The target is methylated-DNA--[protein]-cysteine S-methyltransferase from a Latescibacteria bacterium: MRAECRFVLHTPFGRVEVLWEGERILEVKLGPFASGDGVRLEEDHGFPYAELFLGYFRGEGVDLTELPIADEGHTEFRRRVWRAARNIPYGNVTTYGQVARTIGAPKAARAVGAALARNPFPLVVPCHRVVGAGGKLIGFGAGLEWKEALLELETGKVAMIR

The starting design is an 82-residue minibinder: SLVARFDLSGLPEPLTAEEFKALVLDVLGESAREKIEALKEEDLLSAPIFVVEINGHTVAFEEEGGRIVEIEIFDNSDDFYQ

The two are predicted to dock like this:
């Protein structure tokens, strides 16, 4: 029997909701950016990866990029972009142009940016780790405050906003 | 910045080459007609994405299942994607 379930977590940066089914993540939603204290579960329903998400937001260096996602309803180009982003190590960044080169479409950096902006799986597909030339923060689906906060969490350094 | 996006994946029939070229022409204007008409459908369908620069814009065509499923048009006024 198919059952879509919700996992809901309050973080220092806002509310995070994960929709999941069985062992697969169907969607990750970052709520409006809001300062908060600590990490608190709101809703779990037996999410198999709950402890990994808790550890990530506690700054424990947890790698979410290997978690299974349900991405079969998206174009091959978007899946290639998201797969390349999943190879960026925790606490590291790369550029839109480098992602484009990695996927064999070196002229497609703007389209890479658009694909990352439409990422339905932030954190698991770590689009916050893709930045502009010189480390410039250009865009993020949930807004640049979230992108800055996630980079600061992973690196321990204040990210540059431009 | 993104100036236009056409989601073609939900159409019951694929657009013809004339039709999707007309969409691009409408955005870029008559001065781009010759360059748009020179695009070869076989090239656009040869990879998951095909990208061309026309008159200070970047046009990206996404292919899936032998058809164009999305067209994105960007103006090239920013340089942060290097």
């Amino acid at each position: 029997m198919r059952a879509e379930c919700r996992f809901v977590l309050h973080t220092p940066f806002g509310r995070v909701e994960v929709l999941w089914e069985g062992e697969r993540i169907l969607e990750v939603k970052l709520g409006p950016f809001a300062s908060g204290d600590g990490v608190r579960l709101e809703e779990d329903h037996g999410f198999p990866y709950a402890e990994l998400f808790l550890g990530y937001f506690r700054g424990e260096g947890v790698d979410l990029t290997e978690l299974p996602i349900a991405d079969e309803g998206h174009t091959e180009f978007r899946r290639r972009v998201w797969r390349a982003a999943r190879n960026i190590p925790y606490g590291n960044v790369t550029t839109y142009g480098q992602v484009a080169r990695t996927i064999g479409a070196p002229k497609a950096a703007r389209a890479v940016g658009a694909a990352l902006a439409r990422n339905p799986f932030p954190l698991v597909v770590p689009c916050h780790r893709v930045v502009g030339a010189g480390g410039k923060l250009i865009g993020f689906g949930a807004g640049l405050e979230w992108k800055e906060a996630l980079l600061e969490l992973e690196t321990g350094k204040v990210a540059m906003i431009r | 910045s993104l100036v236009a996006r056409f989601d073609l994946s939900g159409l019951p029939e694929p657009l013809t080459a004339e039709e999707f070229k007309a969409l691009v022409l409408d955005v870029l204007g008559e001065s781009a007609r010759e360059k748009i008409e020179a695009l070869k459908e076989e090239d656009l369908l040869s990879a998951p994405i095909f990208v061309v620069e026309i008159n200070g814009h970047t046009v990206a065509f996404e292919e899936e299942g032998g058809r164009i499923v999305e067209i994105e048009i960007f103006d090239n006024s920013d340089d942060f994607y290097q």

The site is mostly helical. The target's Phe77, Ala108, Ala111 and Ala114 offer nonpolar surface alongside the basic Arg78, Arg110 and Arg118, while a loop presents Lys136 and Ile138. The binder meets it with four strands and their loops, including a C-terminal tail. All structures and binding effects here come from computer modelling, not from measurement. Each round alters the parent sequence, meaning the best design so far.

Round 1 combines E62D and F74L. The binder's Glu62, on strand 3, hydrogen-bonds to the target's Thr75 and rests against Phe77, while Phe74, on strand 4, covers the target's Arg110, Ala111 and Ala114. The variant ranks far lower, with no reliable bound structure. Both side chains are smaller and may fall short of their partners, though their effects cannot be separated.

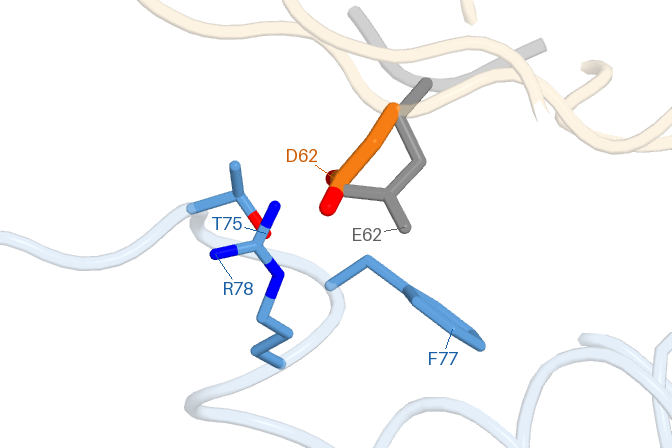
E62D laid onto the parent's pose, with the old side chain gray, the new one orange, and target Thr75, Phe77 and Arg78 blue. Throughout, dashed lines are the polar contacts of just the one model drawn; the text goes by what most predictions agree on, which may be fewer bonds.

Round 2 pairs A60G, at a strand 3 residue that grazes target Ala111, with F74W, which enlarges the ring lying over that same alanine. Predicted binding is greatly reduced, and the binder cannot be placed with confidence. Tryptophan may be too bulky, or glycine may loosen the strand.

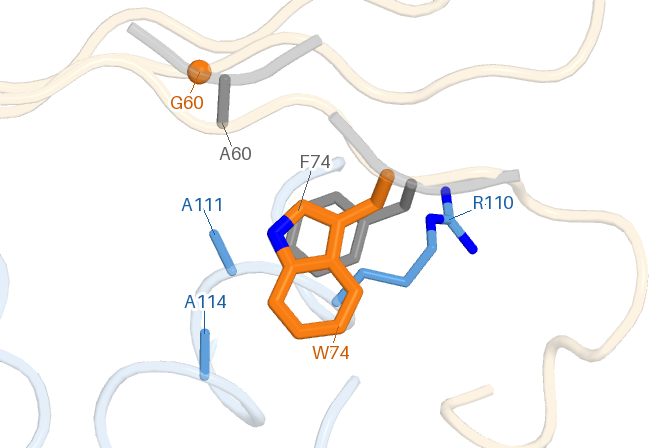
F74W and A60G beside target Arg110, Ala111 and Ala114.

Round 3 tries P48A and E70D. The binder's loop residue Pro48 touches target Glu76, Phe77 and Arg80, and its Glu70, on strand 4, forms salt bridges with target Arg78 and Arg118. Predicted binding is essentially unchanged, so the parent sequence stays. Ala48 loses Arg80 and Asp70 loses Arg118, but binder Glu62 gains a salt bridge to Arg78, which may compensate.

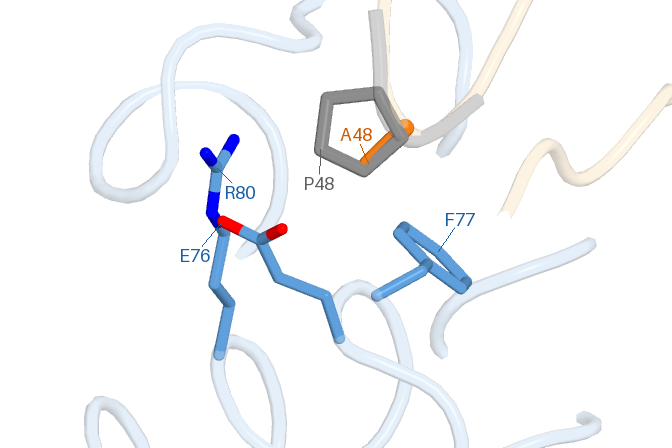
P48A with target Glu76, Phe77 and Arg80.

Round 4 makes F80Y in the tail, where Phe80 leans on target Ile138. It ranks about the same and is not kept. Tyr80 retains Ile138 and adds contact with target Lys136 and a backbone hydrogen bond with Ala133, so extra contacts need not raise a design's rank.

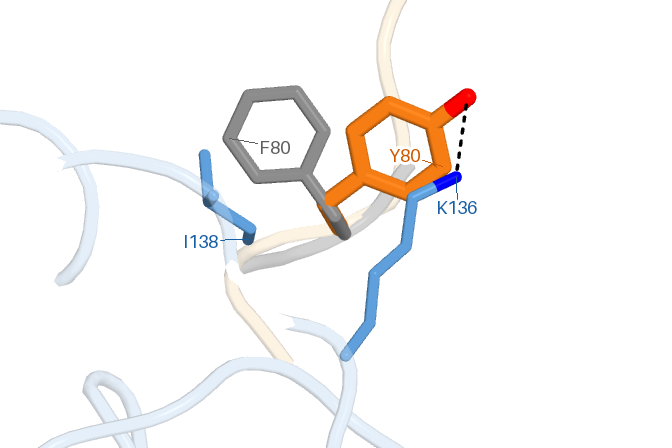
F80Y near target Lys136 and Ile138.

Round 5 replaces two acids through E62M and E72W. Glu62 contacts target Thr75 and Phe77, and Glu72, on strand 4, pairs with target Arg118. The design ranks far lower and yields no dependable complex. Lost charge complementarity or the bulk of tryptophan could be responsible.

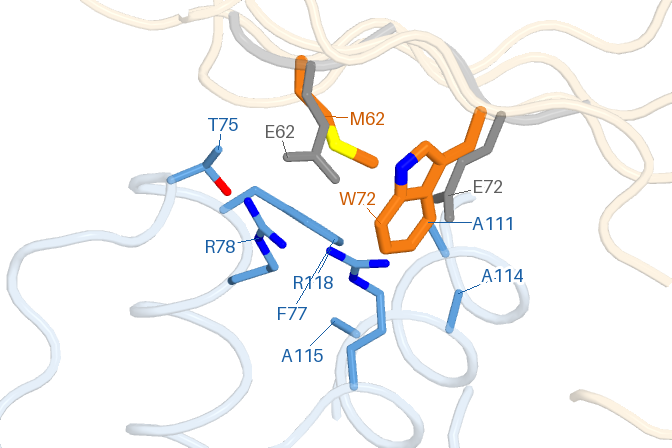
E72W and E62M among target Thr75, Phe77, Arg78, Ala111, Ala114 and Arg118.

Round 6 tests F74M alone, replacing the ring over target Arg110, Ala111 and Ala114. Predicted binding is sharply reduced, and the binder's placement becomes uncertain. Here a single substitution is accountable. Methionine is also hydrophobic, which suggests that this patch favors the flat, rigid shape of phenylalanine.

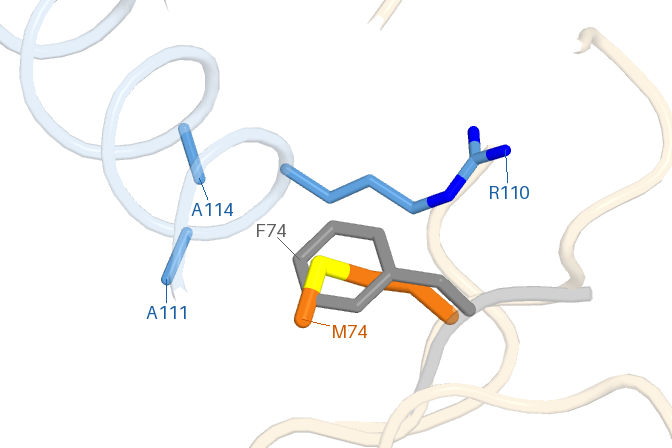
F74M against target Arg110, Ala111 and Ala114.

Round 7 joins R5I to F74A. The binder's Arg5, on strand 1, lies against the like-charged target Arg118, and Phe74 covers the patch around target Ala111. This pair ranks far lower. Ile5 only brushes Arg118, and Ala74 makes no lasting contact. Any relief of repulsion is probably outweighed by losing the ring.

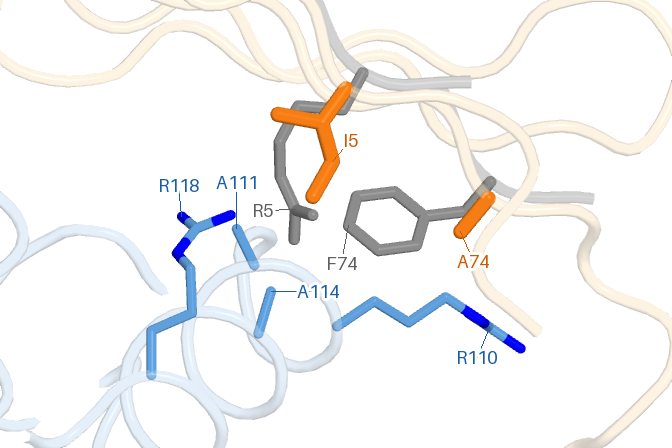
F74A and R5I with target Arg110, Ala111, Ala114 and Arg118.

Round 8 puts N76D and F80D in the tail, where Asn76 touches target Arg110 and Phe80 touches target Ile138. Predicted binding is improved, and this becomes the parent sequence. Asp76 forms a salt bridge with Arg110, and Asp80 forms one with target Lys136 while still touching Ile138. Binder Glu62 also gains one with target Arg78. Matching acids to basic neighbors likely helps, although neither substitution can be credited alone.

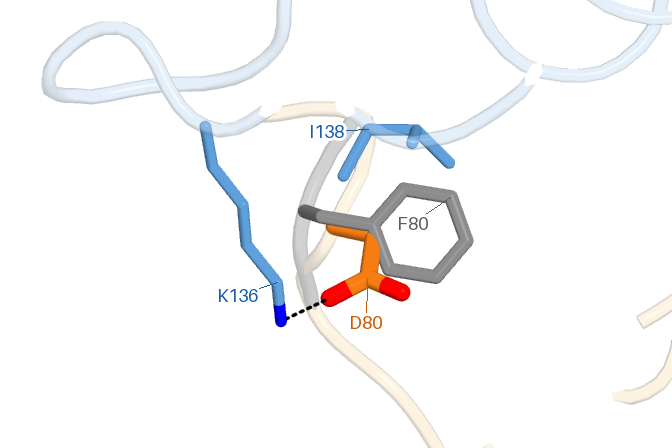
F80D beside target Lys136 and Ile138.

Round 9 makes Q82E at the binder's C-terminus, which skims target Gly97. The variant ranks higher and is carried forward. Glu82 has only faint contacts with target Thr95, Gly97, Arg101 and Ala133, which do not explain the gain. Longer-range attraction to the basic surface is one possibility.

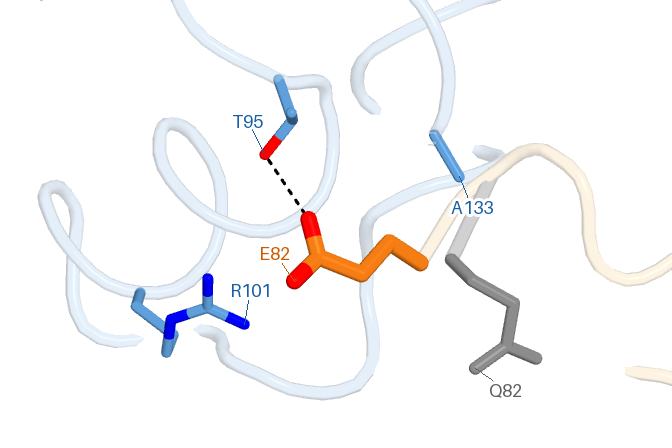
Q82E near target Thr95, Arg101 and Ala133.

Round 10 combines R5V and V51F. Arg5 adjoins target Arg118, and Val51, on strand 2, sits against target Lys107 and Ala108. Predicted binding is greatly reduced, with no trustworthy bound arrangement. Phenylalanine may not fit where valine did, but removing Arg5 could also contribute.

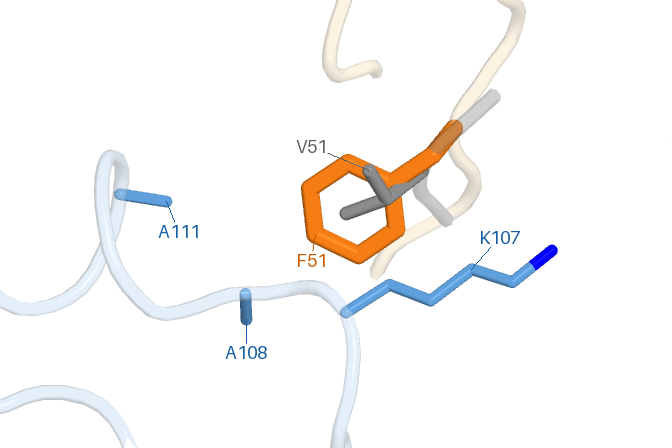
V51F with target Lys107, Ala108 and Ala111.

Round 11 couples I49M, at a strand 2 residue resting on target Phe77, with F74M over the target's Ala111 patch. It ranks far below the parent sequence, and no convincing complex emerges. F74M alone caused a large drop earlier, so this says little about position 49.

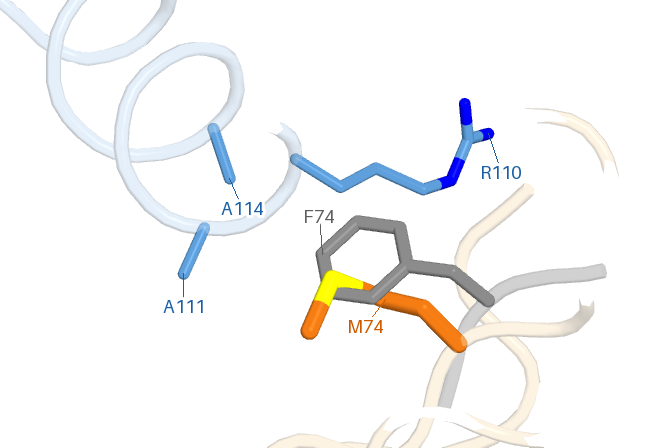
F74M facing target Arg110, Ala111 and Ala114.

Round 12 changes strand 4 with E70Y and F74Q. Glu70 bridges target Arg78 and Arg118, and Phe74 lies on target Arg110, Ala111 and Ala114. Predicted binding is much reduced, leaving the binding geometry unresolved. Removing an acid and putting a polar amide on nonpolar surface could both be costly.

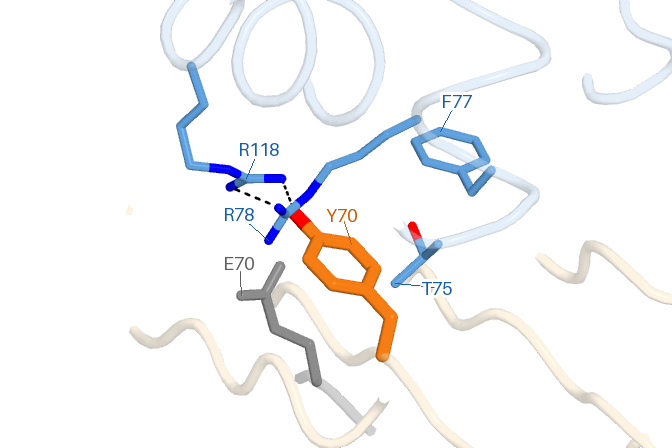
E70Y among target Thr75, Phe77, Arg78 and Arg118.

Round 13 introduces E72W and E82W. Glu72 pairs with target Arg118, while Glu82 lightly contacts the region around target Gly97. The variant ranks far lower. Trp72 lies against target Ala114 and Arg118, and Trp82 meets target Tyr96, Ala109, Arg110, Gly113 and Ile138, with a backbone hydrogen bond to Gly97. However, binder Asp78 loses its hydrogen bond to Arg110, and Asp80 loses its bonds to target Ala133 and Lys136, which binder Tyr81 now contacts. The added bulk may rearrange the tail, and two negative charges are also gone.

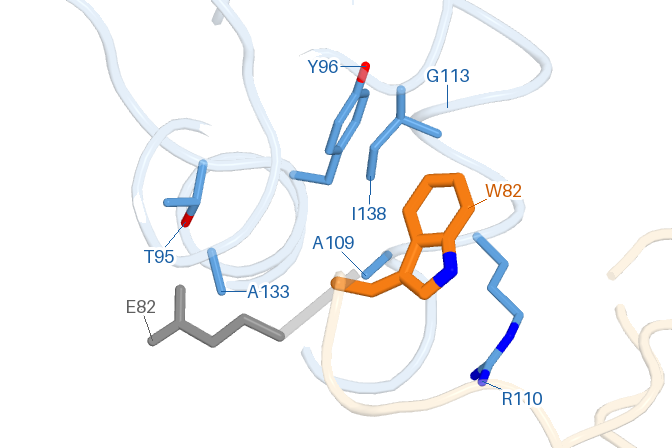
E82W with target residues including Tyr96, Ala109, Arg110, Gly113 and Ile138.

Round 14 tries R5M and Y81F. Arg5 neighbors target Arg118, and the tail's Tyr81 nestles among target Tyr96, Ala109, Arg110 and Ile138. Predicted binding is strongly reduced. Phe81 keeps those neighbors, but Met5 hardly reaches Arg118, and salt bridges from binder Glu62 to target Arg78 and binder Asp78 to target Arg110 disappear. The tyrosine hydroxyl, Arg5 or both may help position the binder.

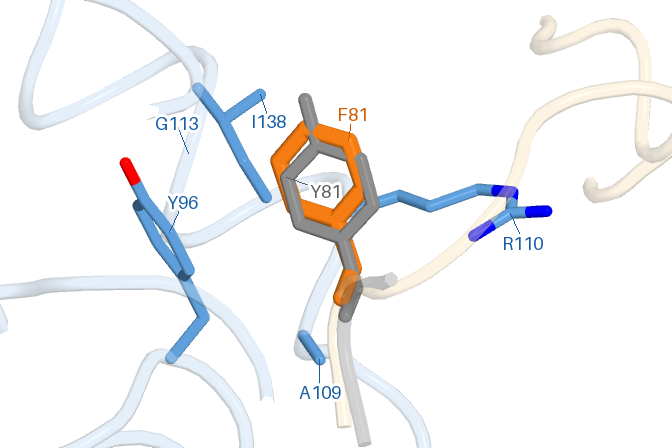
Y81F amid target Tyr96, Ala109, Arg110, Gly113 and Ile138.

Round 15 makes E64N and E72M. Glu64, on strand 3, hydrogen-bonds to the backbone of target Glu76, and Glu72 has its salt bridge with target Arg118. The design ranks higher and becomes the parent sequence. Asn64 now touches target Thr75, and Met72 covers target Ala111 and Ala114. Binder Ile49 gains target Ala108, while binder Arg5, Phe74 and Asp76 each lose some packing. Flexible methionine may suit the alanine surface better than glutamate or tryptophan, though Asn64 could share or account for the gain.

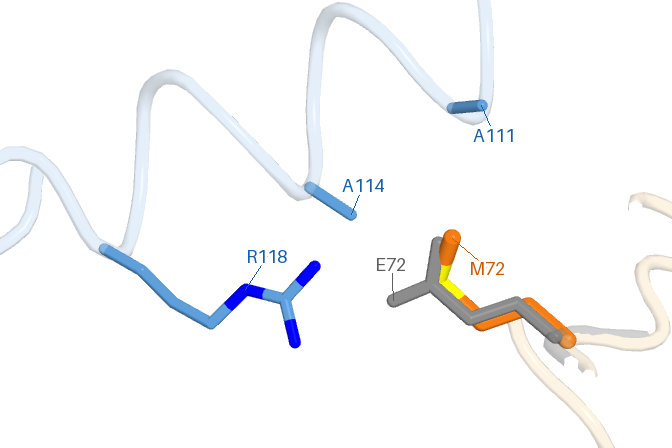
E72M beside target Ala111, Ala114 and Arg118.

The best design carries E64N, E72M, N76D, F80D and Q82E, ranks far higher than the start, and has a confidently predicted interface: SLVARFDLSGLPEPLTAEEFKALVLDVLGESAREKIEALKEEDLLSAPIFVVEINGHTVAFEENGGRIVEIMIFDDSDDDYE

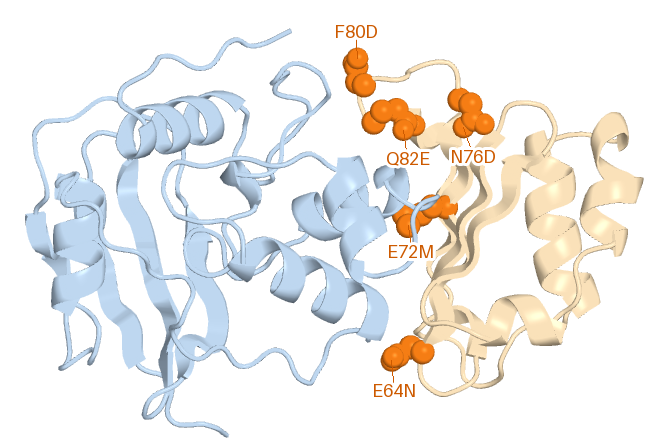
The whole final complex, with the target pale blue, the binder pale orange and the substituted side chains as orange spheres.

The predictions favor a closely fitted nonpolar center bordered by acids. On the binder, Phe74 has the clearest support, since every variant lacking it ranks far lower, including one with no other change. Ile49, Val51 and Met72 extend that center across target Phe77 and the alanines, with Asn64 against target Thr75. The binder's Tyr81 lies by target Tyr96 and is best retained, although it is never tested alone.

Around the center, the favored design points Glu62 and Glu70 at target Arg78, Asp76 at target Arg110 and Asp80 at target Lys136, and ends in an acid at 82. Binder position 80 needs no ring, and the salt bridge from 72 can be traded away. The predictions argue against replacing Phe74. More tentatively, because the evidence comes from paired substitutions, they also discourage large aromatics at 51, 72 or 82 and the removal of Glu62 or Arg5.